Side-chain recognition between a minibinder and nicotinamide-nucleotide adenylyltransferase

The target is nicotinamide-nucleotide adenylyltransferase from Methanosphaerula palustris, an enzyme of NAD biosynthesis.

Target sequence: MGRAFYIGRFQPYHYGHQSVLKRIAETADEIIIGIGSAQLSHEVNNPFTAGERVLMITRALAHLDCPYYVIPIEDIQRNALWVAHVRSMTPPFDRVYSSNPLVVRLFAEVGISVESPSMYERETHCGTAIRELMLNGEPWEDRVPPAVVSVIREIDGVERLQQIAGSD

Starting sequence of the 79-residue minibinder: GKARFKELMKDLEENLPYMDDDDAEEAIDEMFELIKQDPSFLDMHGRKVEQNKAEGRPDKAEYLSAVYDVLLSRWKAAQ

Predicted structure:
């Protein structure tokens, strides 16, 4: 069984994430897309709700030829339990894609190999940079799929982020 | 500089398990550029890992240790 696991916050989902997912889809039978920090929203570093992030991802991947599941996963405060927590929320998977060094370490400790997306794709779209463009009123739309632009406009997401930053 | 390197370490020790790959890579890339300018920052990072262990903060030590291993590996490859 070739089920892959890929986790990110997706604040927002962007072309960097999409390039990794398209690469995974070339070799995986199914993809589990974990939305990390699902409980966080309406913060400068986490402006969008988990449901809004699910919407972004599912609309952006409407034409992906690989079956996938989008699963929100809340944070847990104990690293020793983190992999078990993830596995309790997901169907079984046999490979993990991440370049986050802690994710790599935690899965390695339980004998699950992790592949780094940077080994497959060198294109990088930084979520931090996108949020900064939104904050500054600068163009950001070419960094994300058109479906994500539509979702963010539907929820007035740029205005939300700007208001949150202004109330600090 | 030193203040920026400390700021990045603090951000990573607090947030690493929940950062997207691209955000984590950006922070680590910036830290490595600072180490290239002043290699003593790598030693400072290692000492912070040991300090977190000694002071009973094993999760923070684990976060920074994961980053330290990447930075050390890159440093050795660049020599």

The site combines polar loops with a helical surface. The target's loops present Arg9, Ser98 to Asn100 and Cys126 to Thr128, which, along with its His14 and His17, meet a run of binder aspartates, Asp20 to Asp23. A target helix carrying Pro101, Leu102 and Arg105 lies against the binder's first and fourth helices. All structures and binding outcomes described here come from computation, not measurement.

Each design is made from the running best, initially the starting sequence, and compared with it. Mutations always refer to the binder.

1. Tyr18Gln is predicted to strengthen binding. At the end of the binder's first helix, tyrosine rests against target Asp75 and hydrogen-bonds to the backbone of Ile76. Glutamine gives up these contacts in this model, keeping the main-chain hydrogen bond to target Arg9, so the contacts do not explain the gain. The mutation is carried forward.

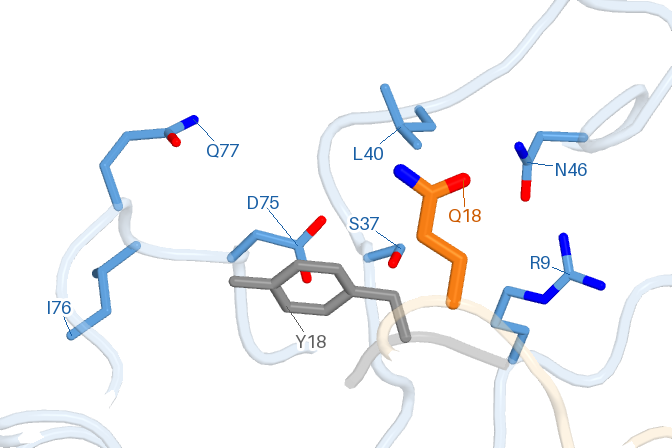
Tyr18Gln, with the old side chain in gray, the new one in orange, and target residues including Arg9, Asp75 and Ile76 in blue. Here and below, any dashes link polar atoms that lie close in one sampled model; the text counts only contacts that most of the models share.

2. Ser65Tyr underperforms in silico and is dropped. Serine, in the fourth helix, hydrogen-bonds to target Arg105 through both side chain and backbone, whereas tyrosine simply lies against the arginine. Contact with a bulky ring is apparently a poor exchange for those polar interactions.

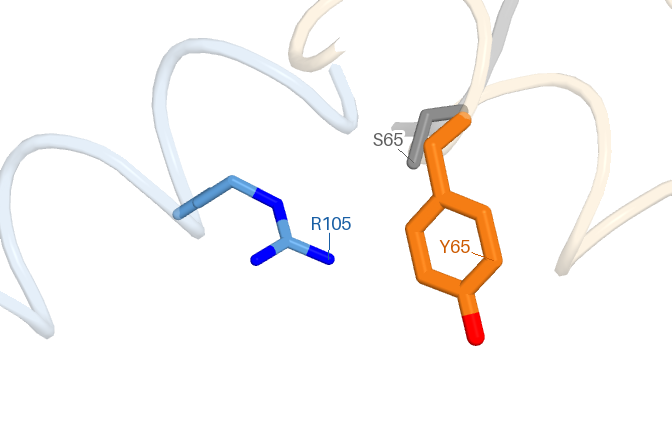
Ser65Tyr beside target Arg105.

3. Asp23Met/Glu26Asp leaves predicted binding about the same and is not kept. In the second helix, methionine forfeits the salt bridge to target Arg9 and the hydrogen bonds to Thr128, while binder Asp20 loses target Gly8 and His17. Position 26, previously at the fringe, gains a salt bridge to target Arg122, and binder Asp59 gains a hydrogen bond to target Asn79. Gains and losses may cancel.

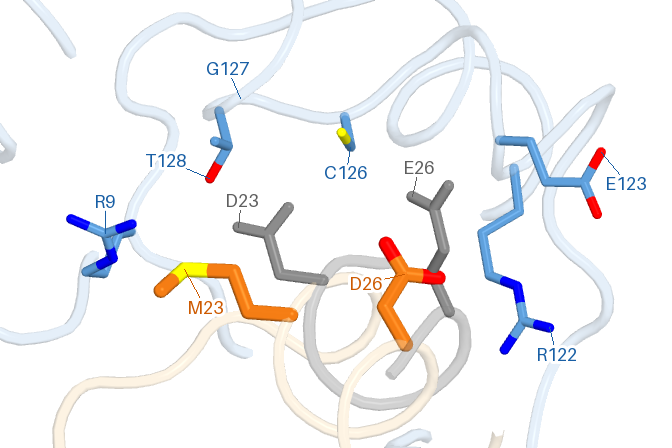
Asp23Met/Glu26Asp with target Arg9, Arg122 and Thr128.

4. Asp21Phe/Ser65Trp is strongly disfavored by the calculation and is discarded. The binder cannot be placed reliably, so its new contacts are unknown. Asp21, at the start of its second helix, otherwise hydrogen-bonds to target Ser98 and the backbone of Ser99 and Asn100, and binder Ser65 to target Arg105. Large aromatic groups plausibly disrupt these close polar fits, though neither mutation can be assigned the size of the loss.

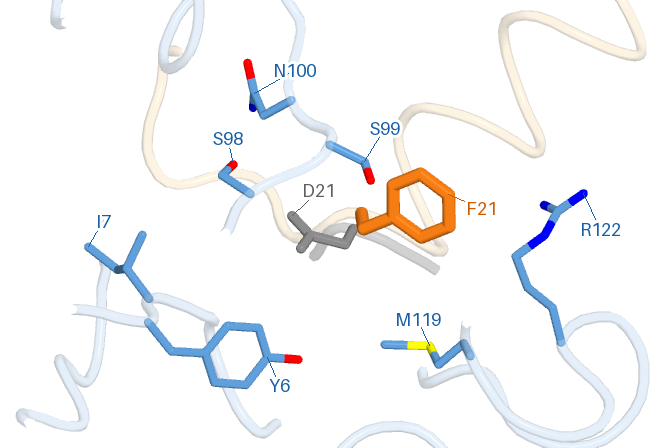
Asp21Phe near target Ser98, Ser99 and Asn100.

5. Asp20Glu comes out level in the prediction, and the running best stands. From the loop between the first two helices, aspartate forms a salt bridge with target Arg9 and hydrogen-bonds to His17 and the backbone of Arg9 and Phe10. Of these bonds, the longer glutamate keeps only that to His17, though it still lies against target Gly8 and Arg9. Binder Asp23 also loses its bond to the target's Thr128 backbone. The full original network seems unnecessary.

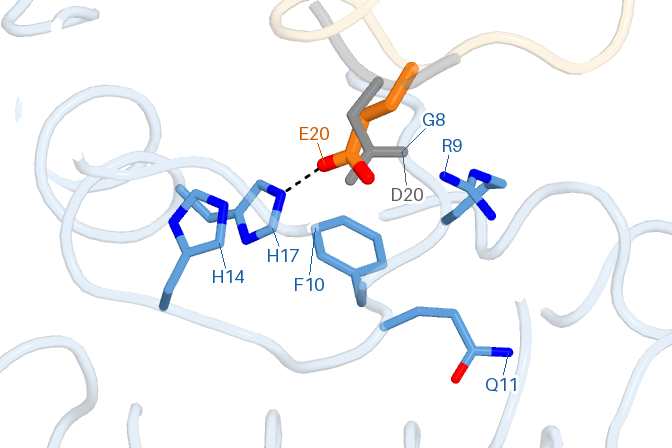
Asp20Glu among target Gly8, Arg9, Phe10 and His17.

6. With Ser65Gln/Asp69Leu, predicted binding is weaker, and both mutations are set aside. The original residues, a turn apart on the fourth helix, hold target Arg105 by hydrogen bonds and a salt bridge. Their replacements only graze it. Loss of this polar pairing is the likely cost, but the share of each mutation is unresolved.

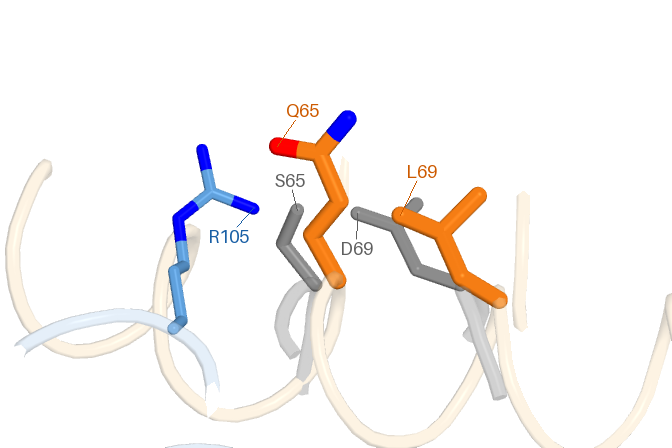
Ser65Gln/Asp69Leu with target Arg105.

7. Asp23Ala/Tyr63Leu comes out behind in the prediction and is not retained. Leucine, on the fourth helix, preserves the tyrosine's contact with target Leu102, but alanine cannot reproduce the aspartate's bonds to target Arg9 and Thr128. Binder Met19 and Asp20 also lose hydrogen bonds, to target Asn100 and Phe10 respectively. A loosened polar network may be responsible, although an effect of Tyr63Leu cannot be excluded.

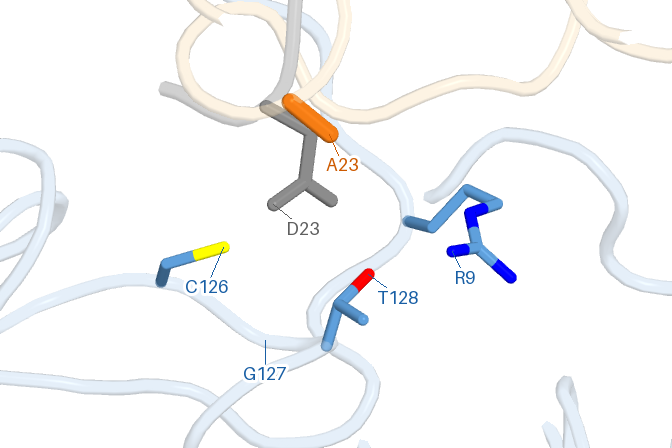
Asp23Ala near target Arg9, Gly127 and Thr128.

8. Asp22Ser/Asp23Ser is predicted to weaken binding greatly and is discarded. No dependable arrangement of the complex emerges. In the running best, binder Asp22 hydrogen-bonds to target His14 and the Gly127 backbone, while binder Asp23 engages target Arg9 and Thr128. Short, neutral serines may lack the reach and charge to hold this region when both aspartates go at once.

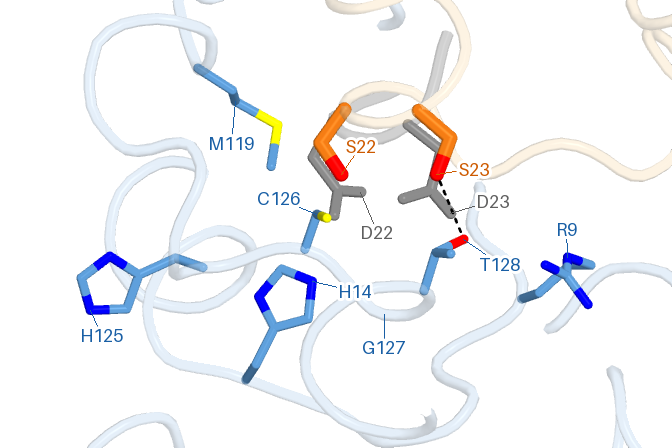
Asp22Ser/Asp23Ser with target Arg9, His14, Gly127 and Thr128.

9. Pro17Leu outperforms the running best in silico. Near the end of the first helix, proline touches only target Leu102, whereas leucine also reaches Trp82 and Leu106. Binder Leu16 and Ala66 gain contacts with target Pro101 and Leu102 respectively. Fuller burial of this hydrophobic patch probably accounts for the gain, and Pro17Leu joins Tyr18Gln in the running best.

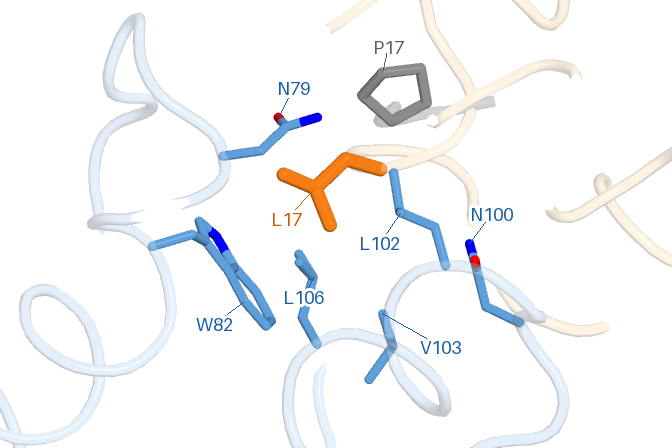
Pro17Leu with target Trp82, Leu102 and Leu106.

10. Glu26Val/Tyr63Asn is strongly favored by the calculation. Glutamate contacts target Cys126, while valine fits against Arg122 and Glu123 as well, and binder Asp22 and Glu25 also settle against that arginine. Asparagine exchanges the tyrosine's packing with target Asn79 and Leu102 for a hydrogen bond to Asn79. Closer packing, removal of a negative charge near target Glu123 and the new bond could all contribute. Neither mutation is tested alone, and both are carried forward.

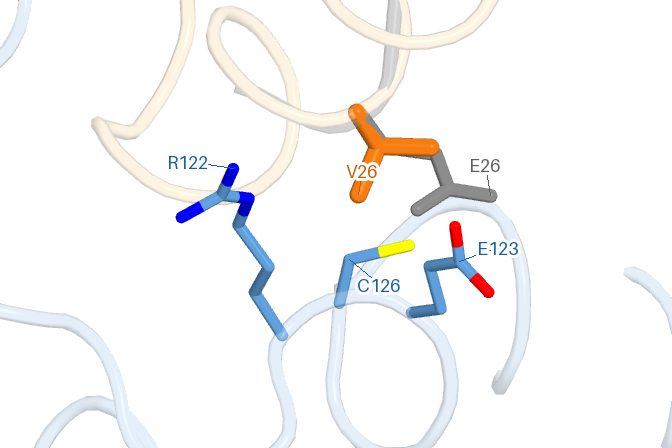
Glu26Val beside target Arg122, Glu123 and Cys126.

11. Ala66Ser makes no appreciable difference to predicted binding, so alanine stays. Either residue on the fourth helix sits against target Pro101 and Leu102. The added hydroxyl seems to be accommodated without finding a hydrogen-bonding partner on the target.

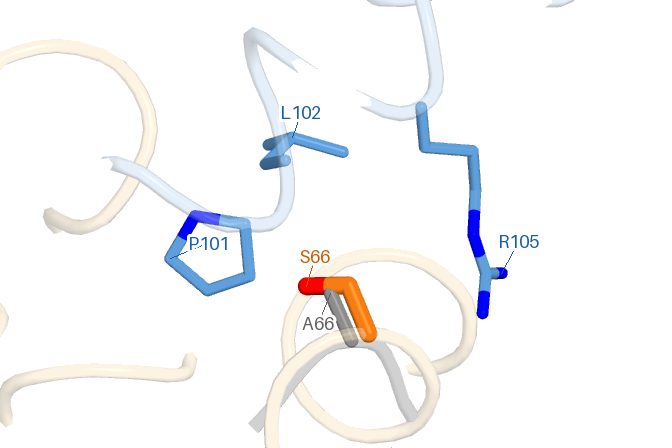
Ala66Ser near target Pro101, Leu102 and Arg105.

12. Leu16Tyr is disfavored by the calculation and is dropped. This first-helix position keeps its main-chain hydrogen bond to target Asn100 and its contact with Leu102, but loses Pro101. Binder Met19 and Asp21 also lose their hydrogen bonds to target Asn100, suggesting that the larger ring disturbs the seating of the neighboring segment.

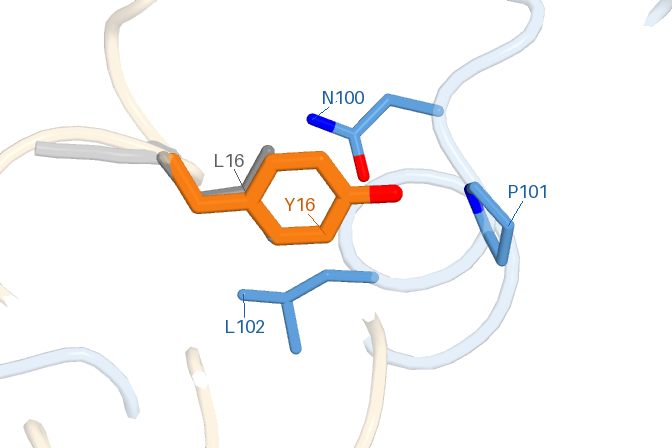
Leu16Tyr with target Asn100, Pro101 and Leu102.

13. Asp20His/Asp21Thr underperforms in silico, leaving the running best unchanged. The aspartates' side-chain bonds to the target's Arg9 loop, His17 and Ser98 to Asn100 disappear. Histidine instead lies against target Ile7, Gly8 and Gly36, with a main-chain bond to Asn100, and threonine meets target Tyr6. Taken together, these contacts appear not to replace the carboxylate network.

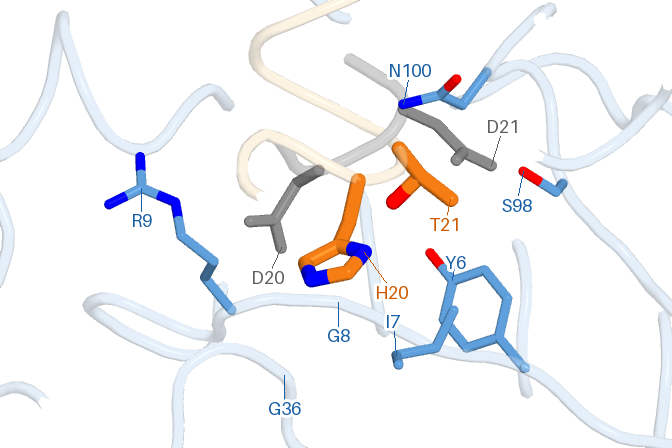
Asp20His/Asp21Thr among target Tyr6, Gly8, Arg9, Ser98 and Asn100.

14. With Asp23Glu, predicted binding is essentially unchanged, and aspartate is retained. Glutamate preserves the salt bridge to target Arg9 and the hydrogen bonds to Thr128, trading a bond to the Gly127 backbone for a salt bridge to Arg131. This part of the target seems to accept an acid of either length.

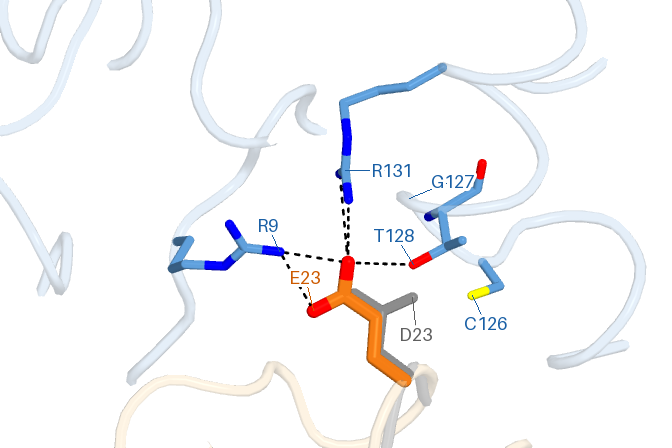
Asp23Glu with target Arg9, Thr128 and Arg131.

15. Leu17Tyr/Val26Ile is predicted to weaken binding and is not kept. Isoleucine touches the same target residues as valine, but tyrosine leaves target Trp82, Leu102 and Leu106 for the polar Asp75 and Gln77. Binder Gln18 and Ala66 lose contact with target Asp75 and Leu102 respectively. Vacating the hydrophobic patch is a plausible cause, though the paired mutations do not isolate it.

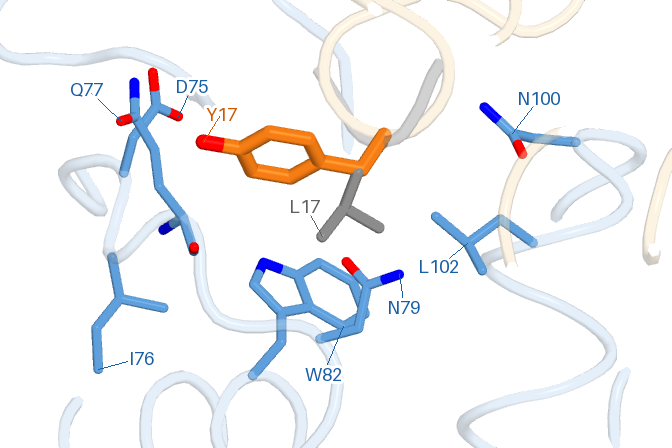
Leu17Tyr with target Asp75, Gln77, Trp82 and Leu102.

16. Asp20Ala falls behind in the prediction and is set aside. Alanine still touches target Gly8 but makes none of the aspartate's bonds to Arg9, Phe10 or His17. Since glutamate is tolerated in design 5 without the salt bridge or backbone bonds, the important feature may be the negative charge itself or the hydrogen bond to target His17.

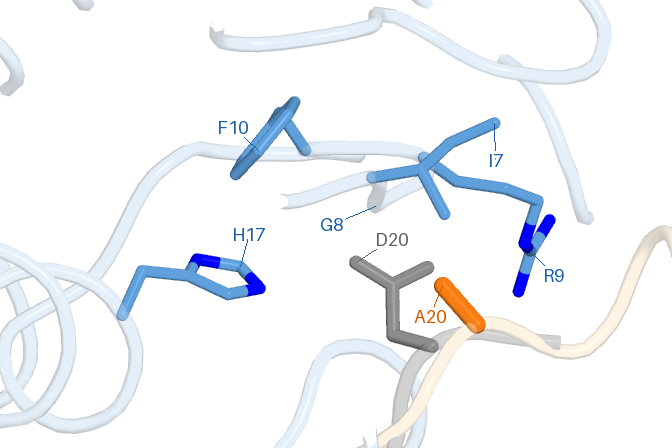
Asp20Ala near target Gly8, Arg9, Phe10 and His17.

17. Asp22His performs on a par with the running best in silico and is not adopted. Aspartate hydrogen-bonds to target His14 and touches Met119, Arg122 and Cys126. Histidine nestles against target His14, Gly16, His17 and Cys126 and bonds to the Gly16 backbone, while binder Asp23 loses its salt bridge to target Arg9. The new contacts apparently compensate, so position 22 need not be acidic.

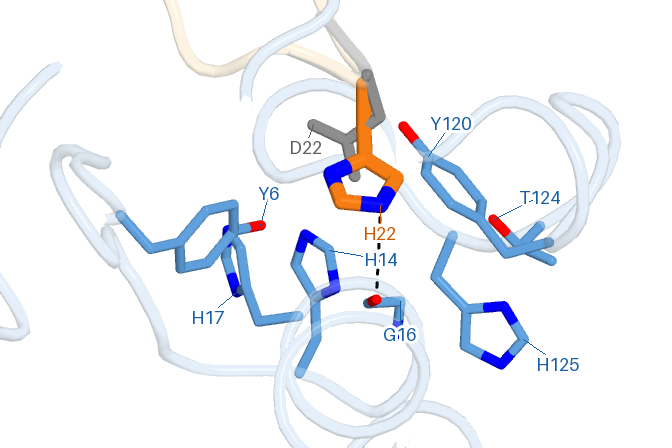
Asp22His among target His14, Gly16 and His17.

18. Gln18Arg is neither favored nor disfavored by the calculation, and glutamine stays. Both residues make the main-chain hydrogen bond to target Arg9 and, in this background, touch Asp75. Arginine adds a salt bridge to that aspartate, whose benefit may be offset by the cost of desolvating and ordering a long, charged side chain.

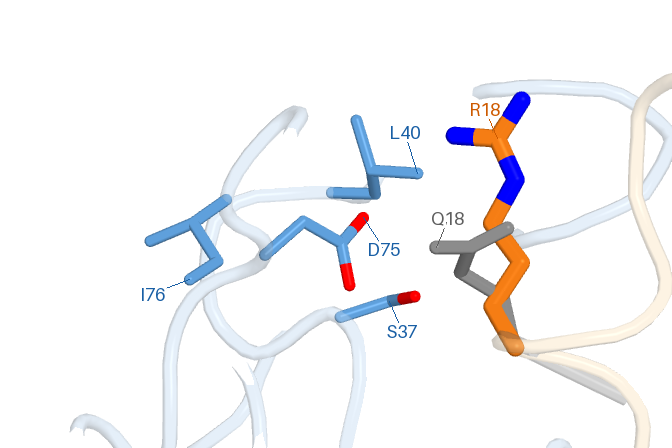
Gln18Arg near target Ser37, Asp75 and Ile76.

The best of the series is design 10, which carries Pro17Leu/Tyr18Gln/Glu26Val/Tyr63Asn. It comes out far ahead of the starting design in the prediction, and its interface is modelled with confidence.

Final sequence: GKARFKELMKDLEENLLQMDDDDAEVAIDEMFELIKQDPSFLDMHGRKVEQNKAEGRPDKAENLSAVYDVLLSRWKAAQ

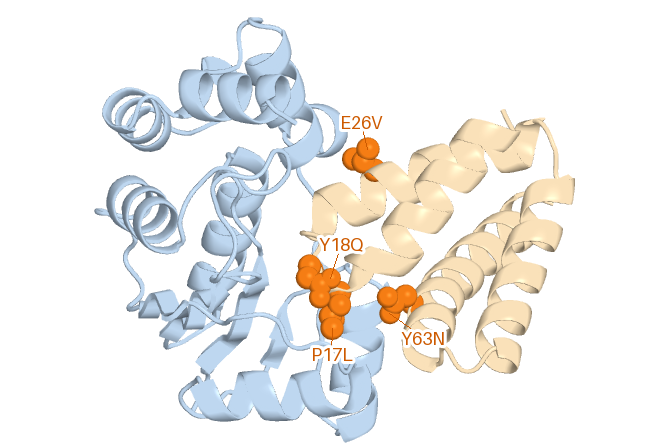
The whole final complex, with the target in pale blue, the binder in pale orange and the side chains of Pro17Leu/Tyr18Gln/Glu26Val/Tyr63Asn as orange spheres.

The predictions favor a binder with an acidic center flanked by aliphatic side chains. Binder position 20 suits an acid that reaches target His17, and position 21 an aspartate facing target Ser98 to Asn100, although it is replaced only in paired mutations. Binder positions 22 and 23 allow more freedom, accepting histidine and glutamate respectively, but serine at both is strongly disfavored.

Around this center, the calculation prefers leucine to tyrosine at binder position 16, and favors leucine at 17 to cover target Trp82, Leu102 and Leu106. At binder position 18 it prefers glutamine to tyrosine, with arginine about equal to glutamine. It favors binder Val26, against target Arg122, Glu123 and Cys126, together with binder Asn63, bonded to target Asn79. The fourth helix fares best with Ser65 and Asp69 left to engage target Arg105, and a small residue, alanine or serine, serves at binder position 66. The predictions argue against putting aromatic bulk into the close polar contacts at binder positions 21 and 65 or removing adjacent aspartates together, and they do not reward every added salt bridge.